Scientist: A glutamine sits among hydrophobic residues on one helix of our target, a putative cysteine synthase from Sinorhizobium fredii. The target sequence is: MLHTTVTQLIGQTPVMSIDVPGRNATLVLKIEKNNPGGSMKDRMARSMVIAALQDGRLPPGGTIVESSSGNTGTGLALAALEFGLRFIAVVDHHAAPDKIRMMRALGAEIRYVEGDFREDEVAVVERQRLAAQLGAQLPGALFMNQSDNPANPEGYTGLVDELVAQLPDGIDAFVGCVGTGGSMTGISQRLKRNNPAVRTIAVEPAGSIVFGKPGHPYYQSGTGTPAGDEVGKVLDYGCIDEGVQVTDTQAFETARYIARRKGLLVGGSTGGAIYKALEFIGAGKLTGTVVTTVADGGEKYLGTIFDEEWMAKRRLLDPAIAAQLDGWLFGKARAA

The starting minibinder, 116 residues long, is: SPEELFRQAYKYLLMGRFEEALKRLEEVVKENPDHPRALYNIALVHFWQGNTEKSIETFERAIEVDPSNVLYWGWLAFLLYRTGRPEEARKVLEEGLQRFPESERLKELLERLKKE

Co-folded model of the target and the binder:
Amino acid sequence: MLHTTVTQLIGQTPVMSIDVPGRNATLVLKIEKNNPGGSMKDRMARSMVIAALQDGRLPPGGTIVESSSGNTGTGLALAALEFGLRFIAVVDHHAAPDKIRMMRALGAEIRYVEGDFREDEVAVVERQRLAAQLGAQLPGALFMNQSDNPANPEGYTGLVDELVAQLPDGIDAFVGCVGTGGSMTGISQRLKRNNPAVRTIAVEPAGSIVFGKPGHPYYQSGTGTPAGDEVGKVLDYGCIDEGVQVTDTQAFETARYIARRKGLLVGGSTGGAIYKALEFIGAGKLTGTVVTTVADGGEKYLGTIFDEEWMAKRRLLDPAIAAQLDGWLFGKARAA
Amino acid sequence: SPEELFRQAYKYLLMGRFEEALKRLEEVVKENPDHPRALYNIALVHFWQGNTEKSIETFERAIEVDPSNVLYWGWLAFLLYRTGRPEEARKVLEEGLQRFPESERLKELLERLKKE
């Protein structure tokens, strides 16, 4: 199909399979890094903006506001550019300079919260407070409020429709990362509507509080709910069969493994989801067609996950992870 | 029913399936050609598909059918301005401000036009 706008290029992403011989399972990767903004968040960003324009909450030439310097911010910057809106991204001083530059290249206005925040302080609360304030006080502005916006999970229903068309023999399980809960909720609800027996497994970083575990710092970005933040109100726990944690080492070593074994550069949260999917397959807990998403690409993590020195300094390297993955995939160490 | 068609169109919009959404909205207009809500959504879909001239024409018709919705005036002026028709945008904004003198959005759009 010949499209005329960049936002029409969102979605219709390919799938790729990884056979798991001897386990009666196939791991299917939905390649969401192929979206024009580089992540699955393009879907929810478009959805939230369209909903607000359609129902009149957001006027022509208006301003969208959000607390994000990551994939949501990039998706909203793209949507704002395409729909003729201003975008104010509320960030703190910990935001990565390249992420800020990307949003600015797409026309975003950057607003910093004032004050010095340690990494263990609740800067996210202050960013969200400022975003809400700007949305309420600036004429023609609206805080998108992704963690409490029903258009967030609704933005992922098309992803499931694509999966059903791409996998006509059916889907037995979905293993997905949980951040705000938008994608986990939207995908899981739609899958269960199509097939109530589908297994849905939510993966969070170790140190995330989504499933009631104690909070501590973690390096995985774009996923989890850290201590001091609230779990997203869009998260529907009722559509999740199991919540599990994945360590930074497990997630990042798996991302590195998939790059070397499959030539696919995936982000850290994807590494975590793949690790848990393979662990469940290896334990015989999941069989058949097991789907996860490649939520973003590893190209964003070349200076971190894929930098040996960065990993070593943080004690994140563990060669046993590759051997463990080999055991689950092949039932023995792969010969290369 | 028109409400079912709008619900279907809305779901397609959120998926970015603009052609399917437009098909449902056009069915509403087929039964009621002067339906302002359907005209508004059709105009938006044309804009989102990059069909700006069709969007302008449809907003003009939406205003003709229901001049009481300030959003139609704002959209029309905004699109005229973006397509290099500032005199037409100014006339739309001035007429809109006579009807909606408290509209901050129309005032802001008029100020943007003056700064060009």

Colleague: That glutamine is the target's Gln54, near Ile50 and Leu53. All the structures and binding effects we discuss are computed predictions, not laboratory measurements.

Scientist: What does Asn41Gln+Gly74Ala in the binder do to the strength of the complex?

Colleague: Nothing notable is predicted. On binder helix 3, the longer Gln41 keeps asparagine's hydrogen bond to target Gln54 and also packs against it. On helix 5, Ala74 rests on target Pro60, which glycine only grazes. The starting design remains the parent, the best so far.

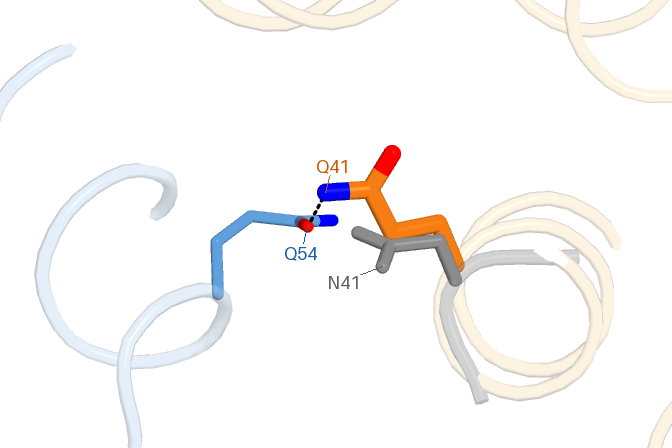
Asn41Gln beside target Gln54, with the old side chain gray, the new one orange and the target blue. Throughout, dashed lines are the polar contacts of just the one model drawn; some don't hold up in repeat predictions, and the text doesn't count them.

Scientist: Is the binder improved by Phe47Tyr+Gly74Ala?

Colleague: It appears not; predicted binding hardly changes. Ala74 again meets target Pro60, but Tyr47 only brushes target Phe83, where phenylalanine packs. Neither mutation is kept.

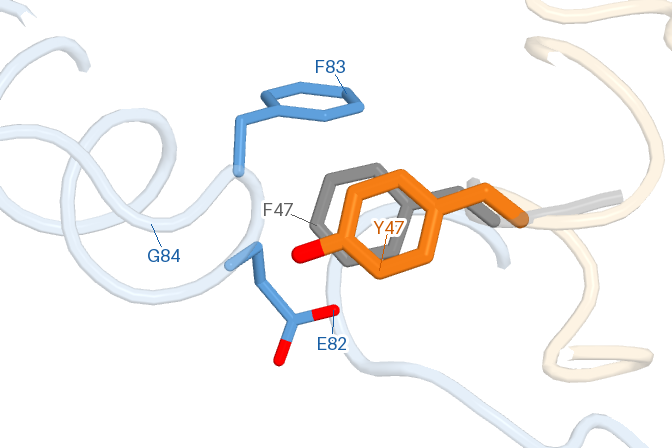
Phe47Tyr near target Glu82, Phe83 and Gly84.

Scientist: Can you tell me whether Gly74Ala+Arg112Gln improves or worsens binding?

Colleague: It improves predicted binding slightly, making this the parent. Alanine's methyl group lies against target Pro60, while position 112, on helix 7, loses its hydrogen bond to the backbone of target Gly61. Neither mutation can be credited alone.

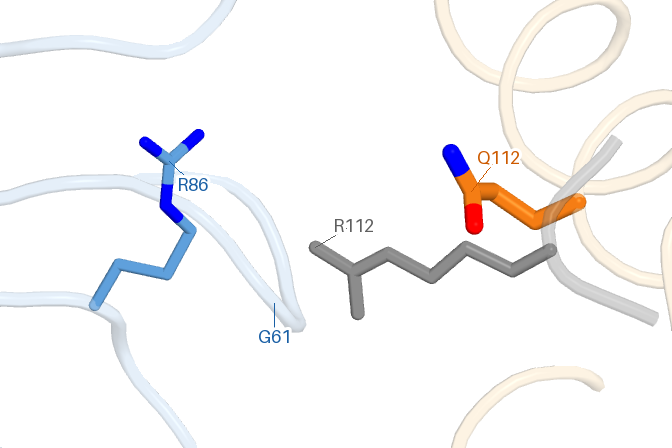
Arg112Gln with target Gly61 and Arg86.

Scientist: What does Lys23Glu+Lys30Gln+Gln112Arg do to the complex?

Colleague: Nothing notable, by prediction. Positions 23 and 30, on helix 2, have no lasting target contact before or after. Arg112 regains its bond to target Gly61, but the parent stays.

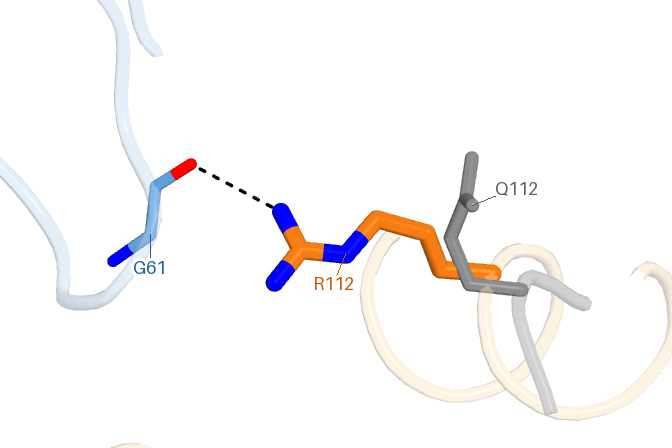
Gln112Arg beside target Gly61.

Scientist: Is the binder improved by Leu71Val+Gln112Arg?

Colleague: Apparently not; modelled binding is similar. Leu71, on helix 5, skims target Gly56 and Pro60, whereas valine settles against Gly56. Arg112 makes only glancing contact here. We keep the parent.

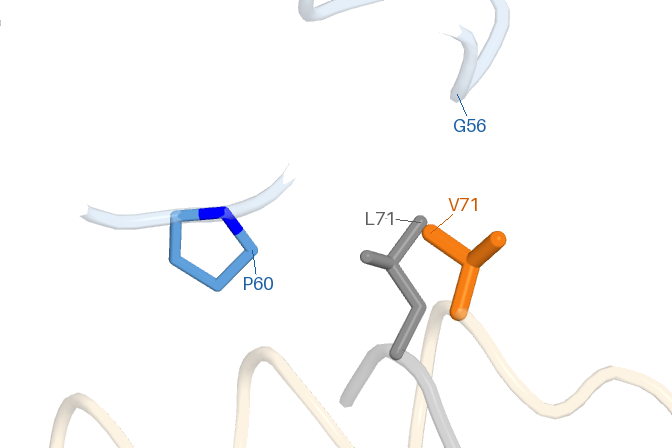
Leu71Val near target Gly56 and Pro60.

Scientist: Does Met15Leu+Gln112Arg improve or worsen binding?

Colleague: Neither; the prediction is neutral, so the parent stands. On helix 1, Leu15 trades methionine's contact with target Thr157 for Gly155. The backbone hydrogen bond to target Arg46 survives, as suits a main-chain interaction, and Arg112 bonds to target Gly61 again.

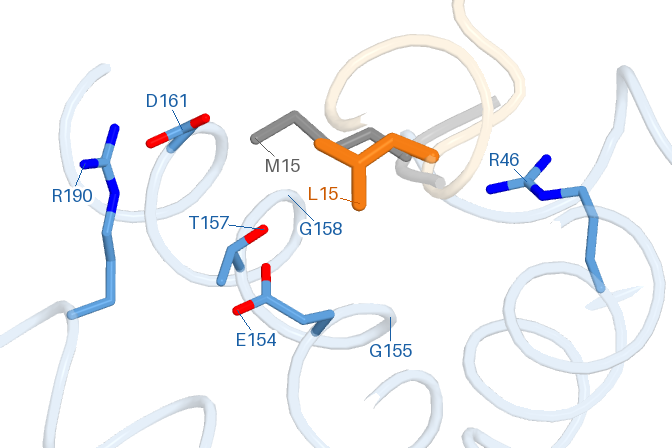
Met15Leu among target Arg46, Gly155, Thr157 and Gly158.

Scientist: What does Leu71Arg+Gln112Arg do to the strength of the complex?

Colleague: It strengthens it in the prediction, and this candidate becomes the parent. Arg71 packs against target Gly56 and donates a hydrogen bond to the backbone of Asp55, which leucine's side chain cannot do. Arg112 recovers its bond to target Gly61, but that mutation also appears in neutral candidates, so I suspect Arg71 matters more.

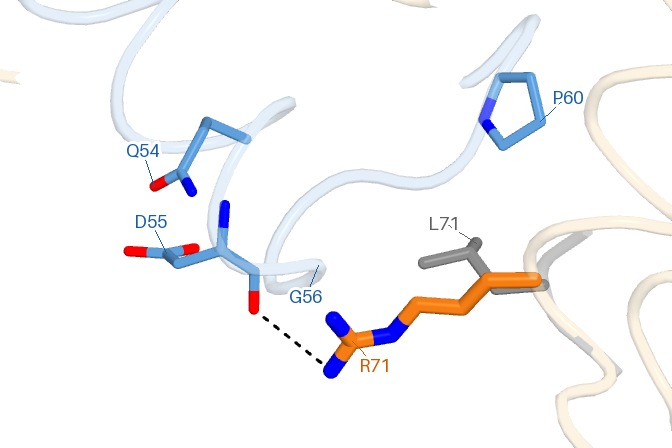
Leu71Arg with target Gln54, Asp55, Gly56 and Pro60.

Scientist: Is this binder improved by Trp48Tyr+Leu113Arg?

Colleague: It appears so in the model, and both carry forward. On helix 3, Tyr48 retains tryptophan's packing against target Ile50 and Phe83, adding contact and a hydrogen bond with Gln54. Position 113 has no stable target contact either way, though an indirect contribution remains possible.

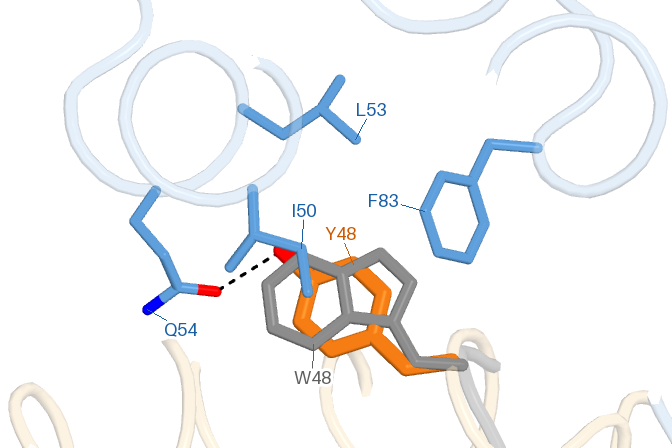
Trp48Tyr among target Ile50, Leu53, Gln54 and Phe83.

Scientist: Can you tell me whether Tyr48Trp+Arg71Ile+Arg113Leu improves or worsens binding?

Colleague: It worsens predicted binding greatly, so the parent stays. Trp48 gives up the hydrogen bond to target Gln54, and Ile71 lies against target Pro59 and Pro60 instead of bonding to Asp55. Position 113 remains out of contact. The two reversions undo the previous gain, and the size of the drop suggests that isoleucine costs something too.

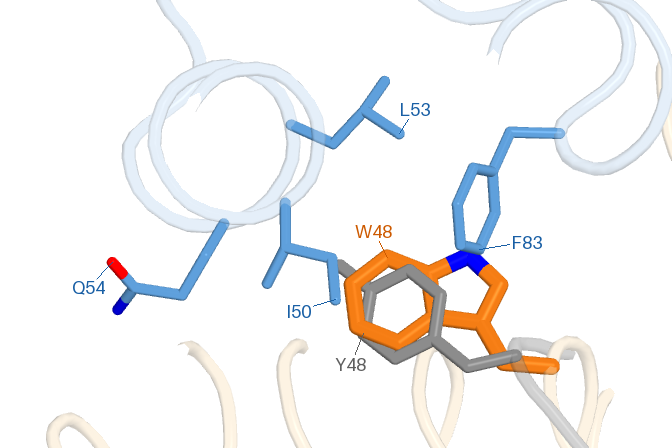
Tyr48Trp among target Ile50, Leu53, Gln54 and Phe83.

Scientist: What does Met15Arg alone do to the complex?

Colleague: Nothing notable is expected, and it isn't kept. Arginine adds a salt bridge to target Asp161 and a hydrogen bond to Thr157, but approaches the target's positive Arg190. Binder Arg71 also loses its backbone partner, Asp55 of the target. The gains and costs may cancel.

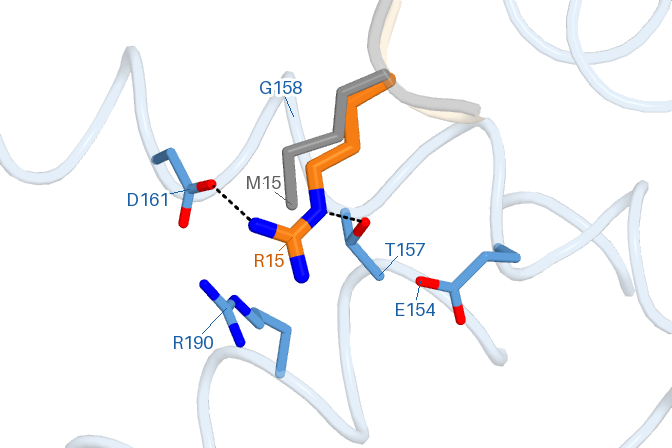
Met15Arg near target Thr157, Asp161 and Arg190.

Scientist: Is the binder improved by Ala74Leu+Phe78Trp?

Colleague: It appears not; computed binding stays level. Leu74, though larger than alanine, only grazes target Pro60. Trp78, also on helix 5, covers target Pro60, Gly61 and Gly84 just as phenylalanine does. The extra bulk seems to offer little, and the parent is unchanged.

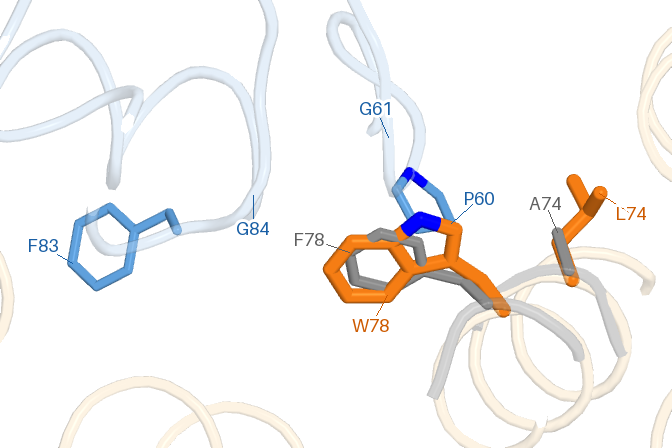
Ala74Leu+Phe78Trp beside target Pro60, Gly61, Phe83 and Gly84.

Scientist: Does Met15Arg+Phe78Trp improve or worsen binding?

Colleague: Neither; it looks neutral in the model. Arg15 again pairs with target Asp161 near the like-charged Arg190, while Trp78 finds no new partner. Binder Arg17 loses its own bridge to Asp161, so one arginine may simply replace another. The parent holds.

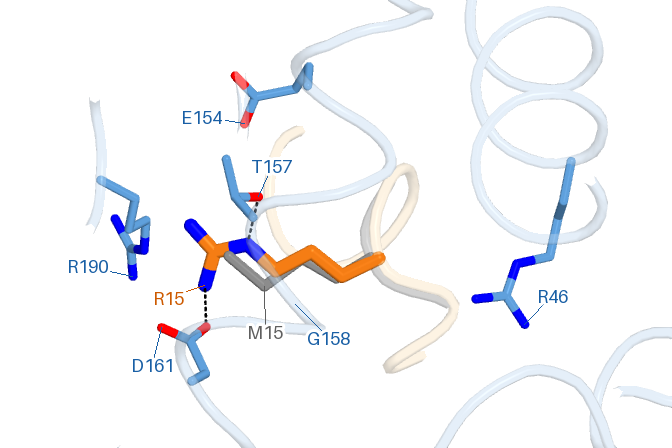
Met15Arg with target Arg46, Thr157, Asp161 and Arg190.

Scientist: What does Leu13Met+Met15Arg+Tyr48Phe do to the strength of the complex?

Colleague: It is predicted to strengthen it, giving a new parent. Met13, like leucine, touches target Gln54, and Arg15 bridges to target Asp161. Phe48 loses tyrosine's hydrogen bond but nestles against the target's hydrophobic Ile50, Leu53 and Phe83. Meanwhile, binder Tyr40 gains hydrogen bonds to the target backbone at Leu53 and Gln54. Since Met15Arg alone is neutral, the gain probably needs at least one of the other mutations.

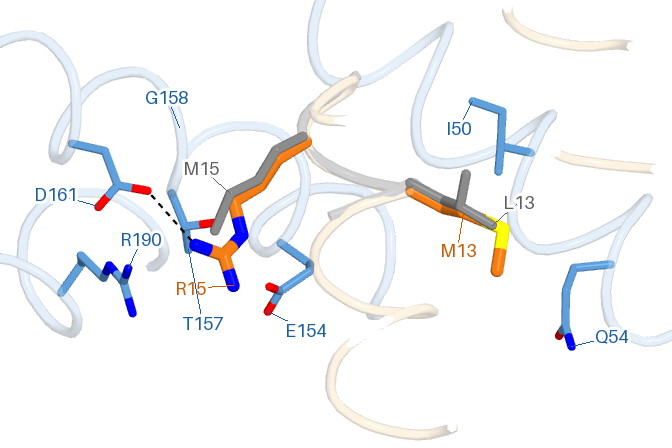
Leu13Met+Met15Arg with target Ile50, Gln54, Asp161 and Arg190.

Scientist: Is this binder improved by Tyr10Leu+Arg15His?

Colleague: Apparently not; predicted binding is about equal. On helix 1, Leu10 loses tyrosine's contact with target Ala51 but bonds through its backbone to Gln54. His15 exchanges the salt bridge for a hydrogen bond to target Glu154. Neither carries forward.

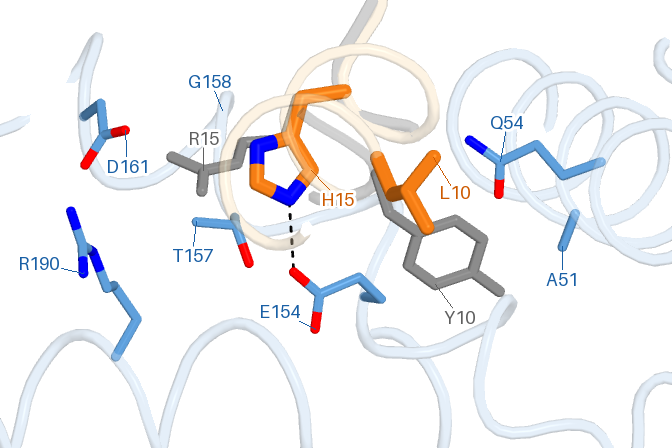
Tyr10Leu+Arg15His near target Ala51, Gln54, Glu154 and Asp161.

Scientist: Can you tell me whether Arg15Thr improves or worsens binding?

Colleague: Neither, according to the prediction, so the parent stays. Threonine touches target Gly155 and keeps the backbone bond to Arg46. It sheds both the attraction to target Asp161 and the repulsion from Arg190, which may balance out.

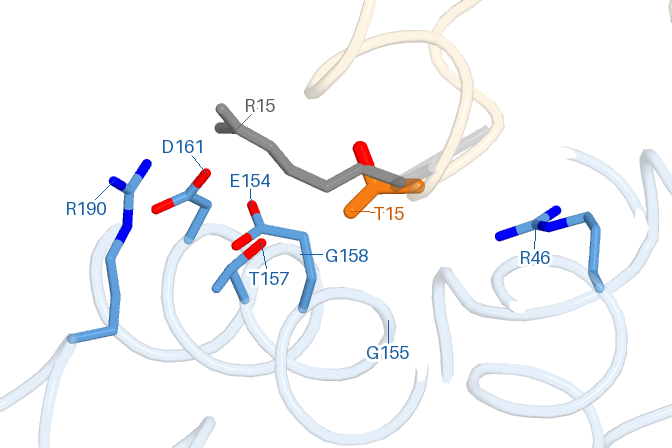
Arg15Thr among target Arg46, Gly155, Asp161 and Arg190.

Scientist: Which candidate is best overall?

Colleague: The one carrying Leu13Met+Met15Arg+Trp48Phe+Leu71Arg+Gly74Ala+Leu113Arg. It is predicted to bind far better than the start, with a confidently modelled interface. Its sequence is: SPEELFRQAYKYMLRGRFEEALKRLEEVVKENPDHPRALYNIALVHFFQGNTEKSIETFERAIEVDPSNVRYWAWLAFLLYRTGRPEEARKVLEEGLQRFPESERLKELLERRKKE

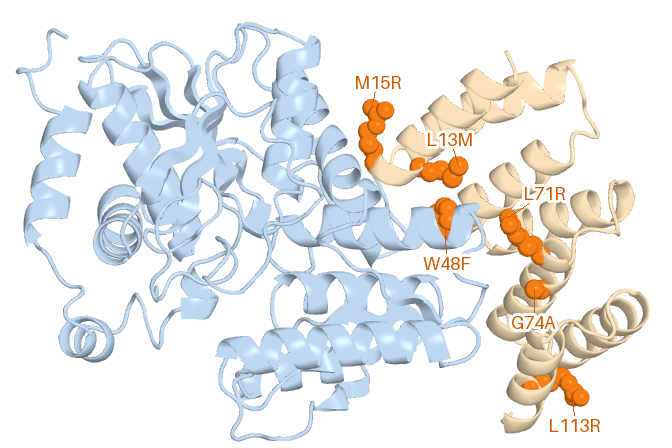
The final complex, with the target pale blue, the binder pale orange and side chains that differ from the start as orange spheres.

Scientist: So what does this target want from a binder?

Colleague: The predictions favor hydrophobic cover for the target's Ile50, Leu53 and Phe83, supplied by binder Leu14, Phe18, Phe47, Phe48 and Trp75. Around target Gln54, binder Tyr10 and Met13 provide packing, while Tyr40 and Asn41 provide hydrogen bonds.

They also favor phenylalanine or tyrosine over tryptophan at binder position 48, arginine at 71 within reach of the target's Asp55 backbone, and alanine at 74 against target Pro60. Each of those preferences is inferred from combined mutations. Binder position 15 tolerates varied side chains, probably because its backbone supplies the bond to target Arg46.

Avoid the combination of Trp48, Ile71 and Leu113 in the binder, and expect little from extra bulk at 74 and 78, or from an added salt bridge beside a like charge.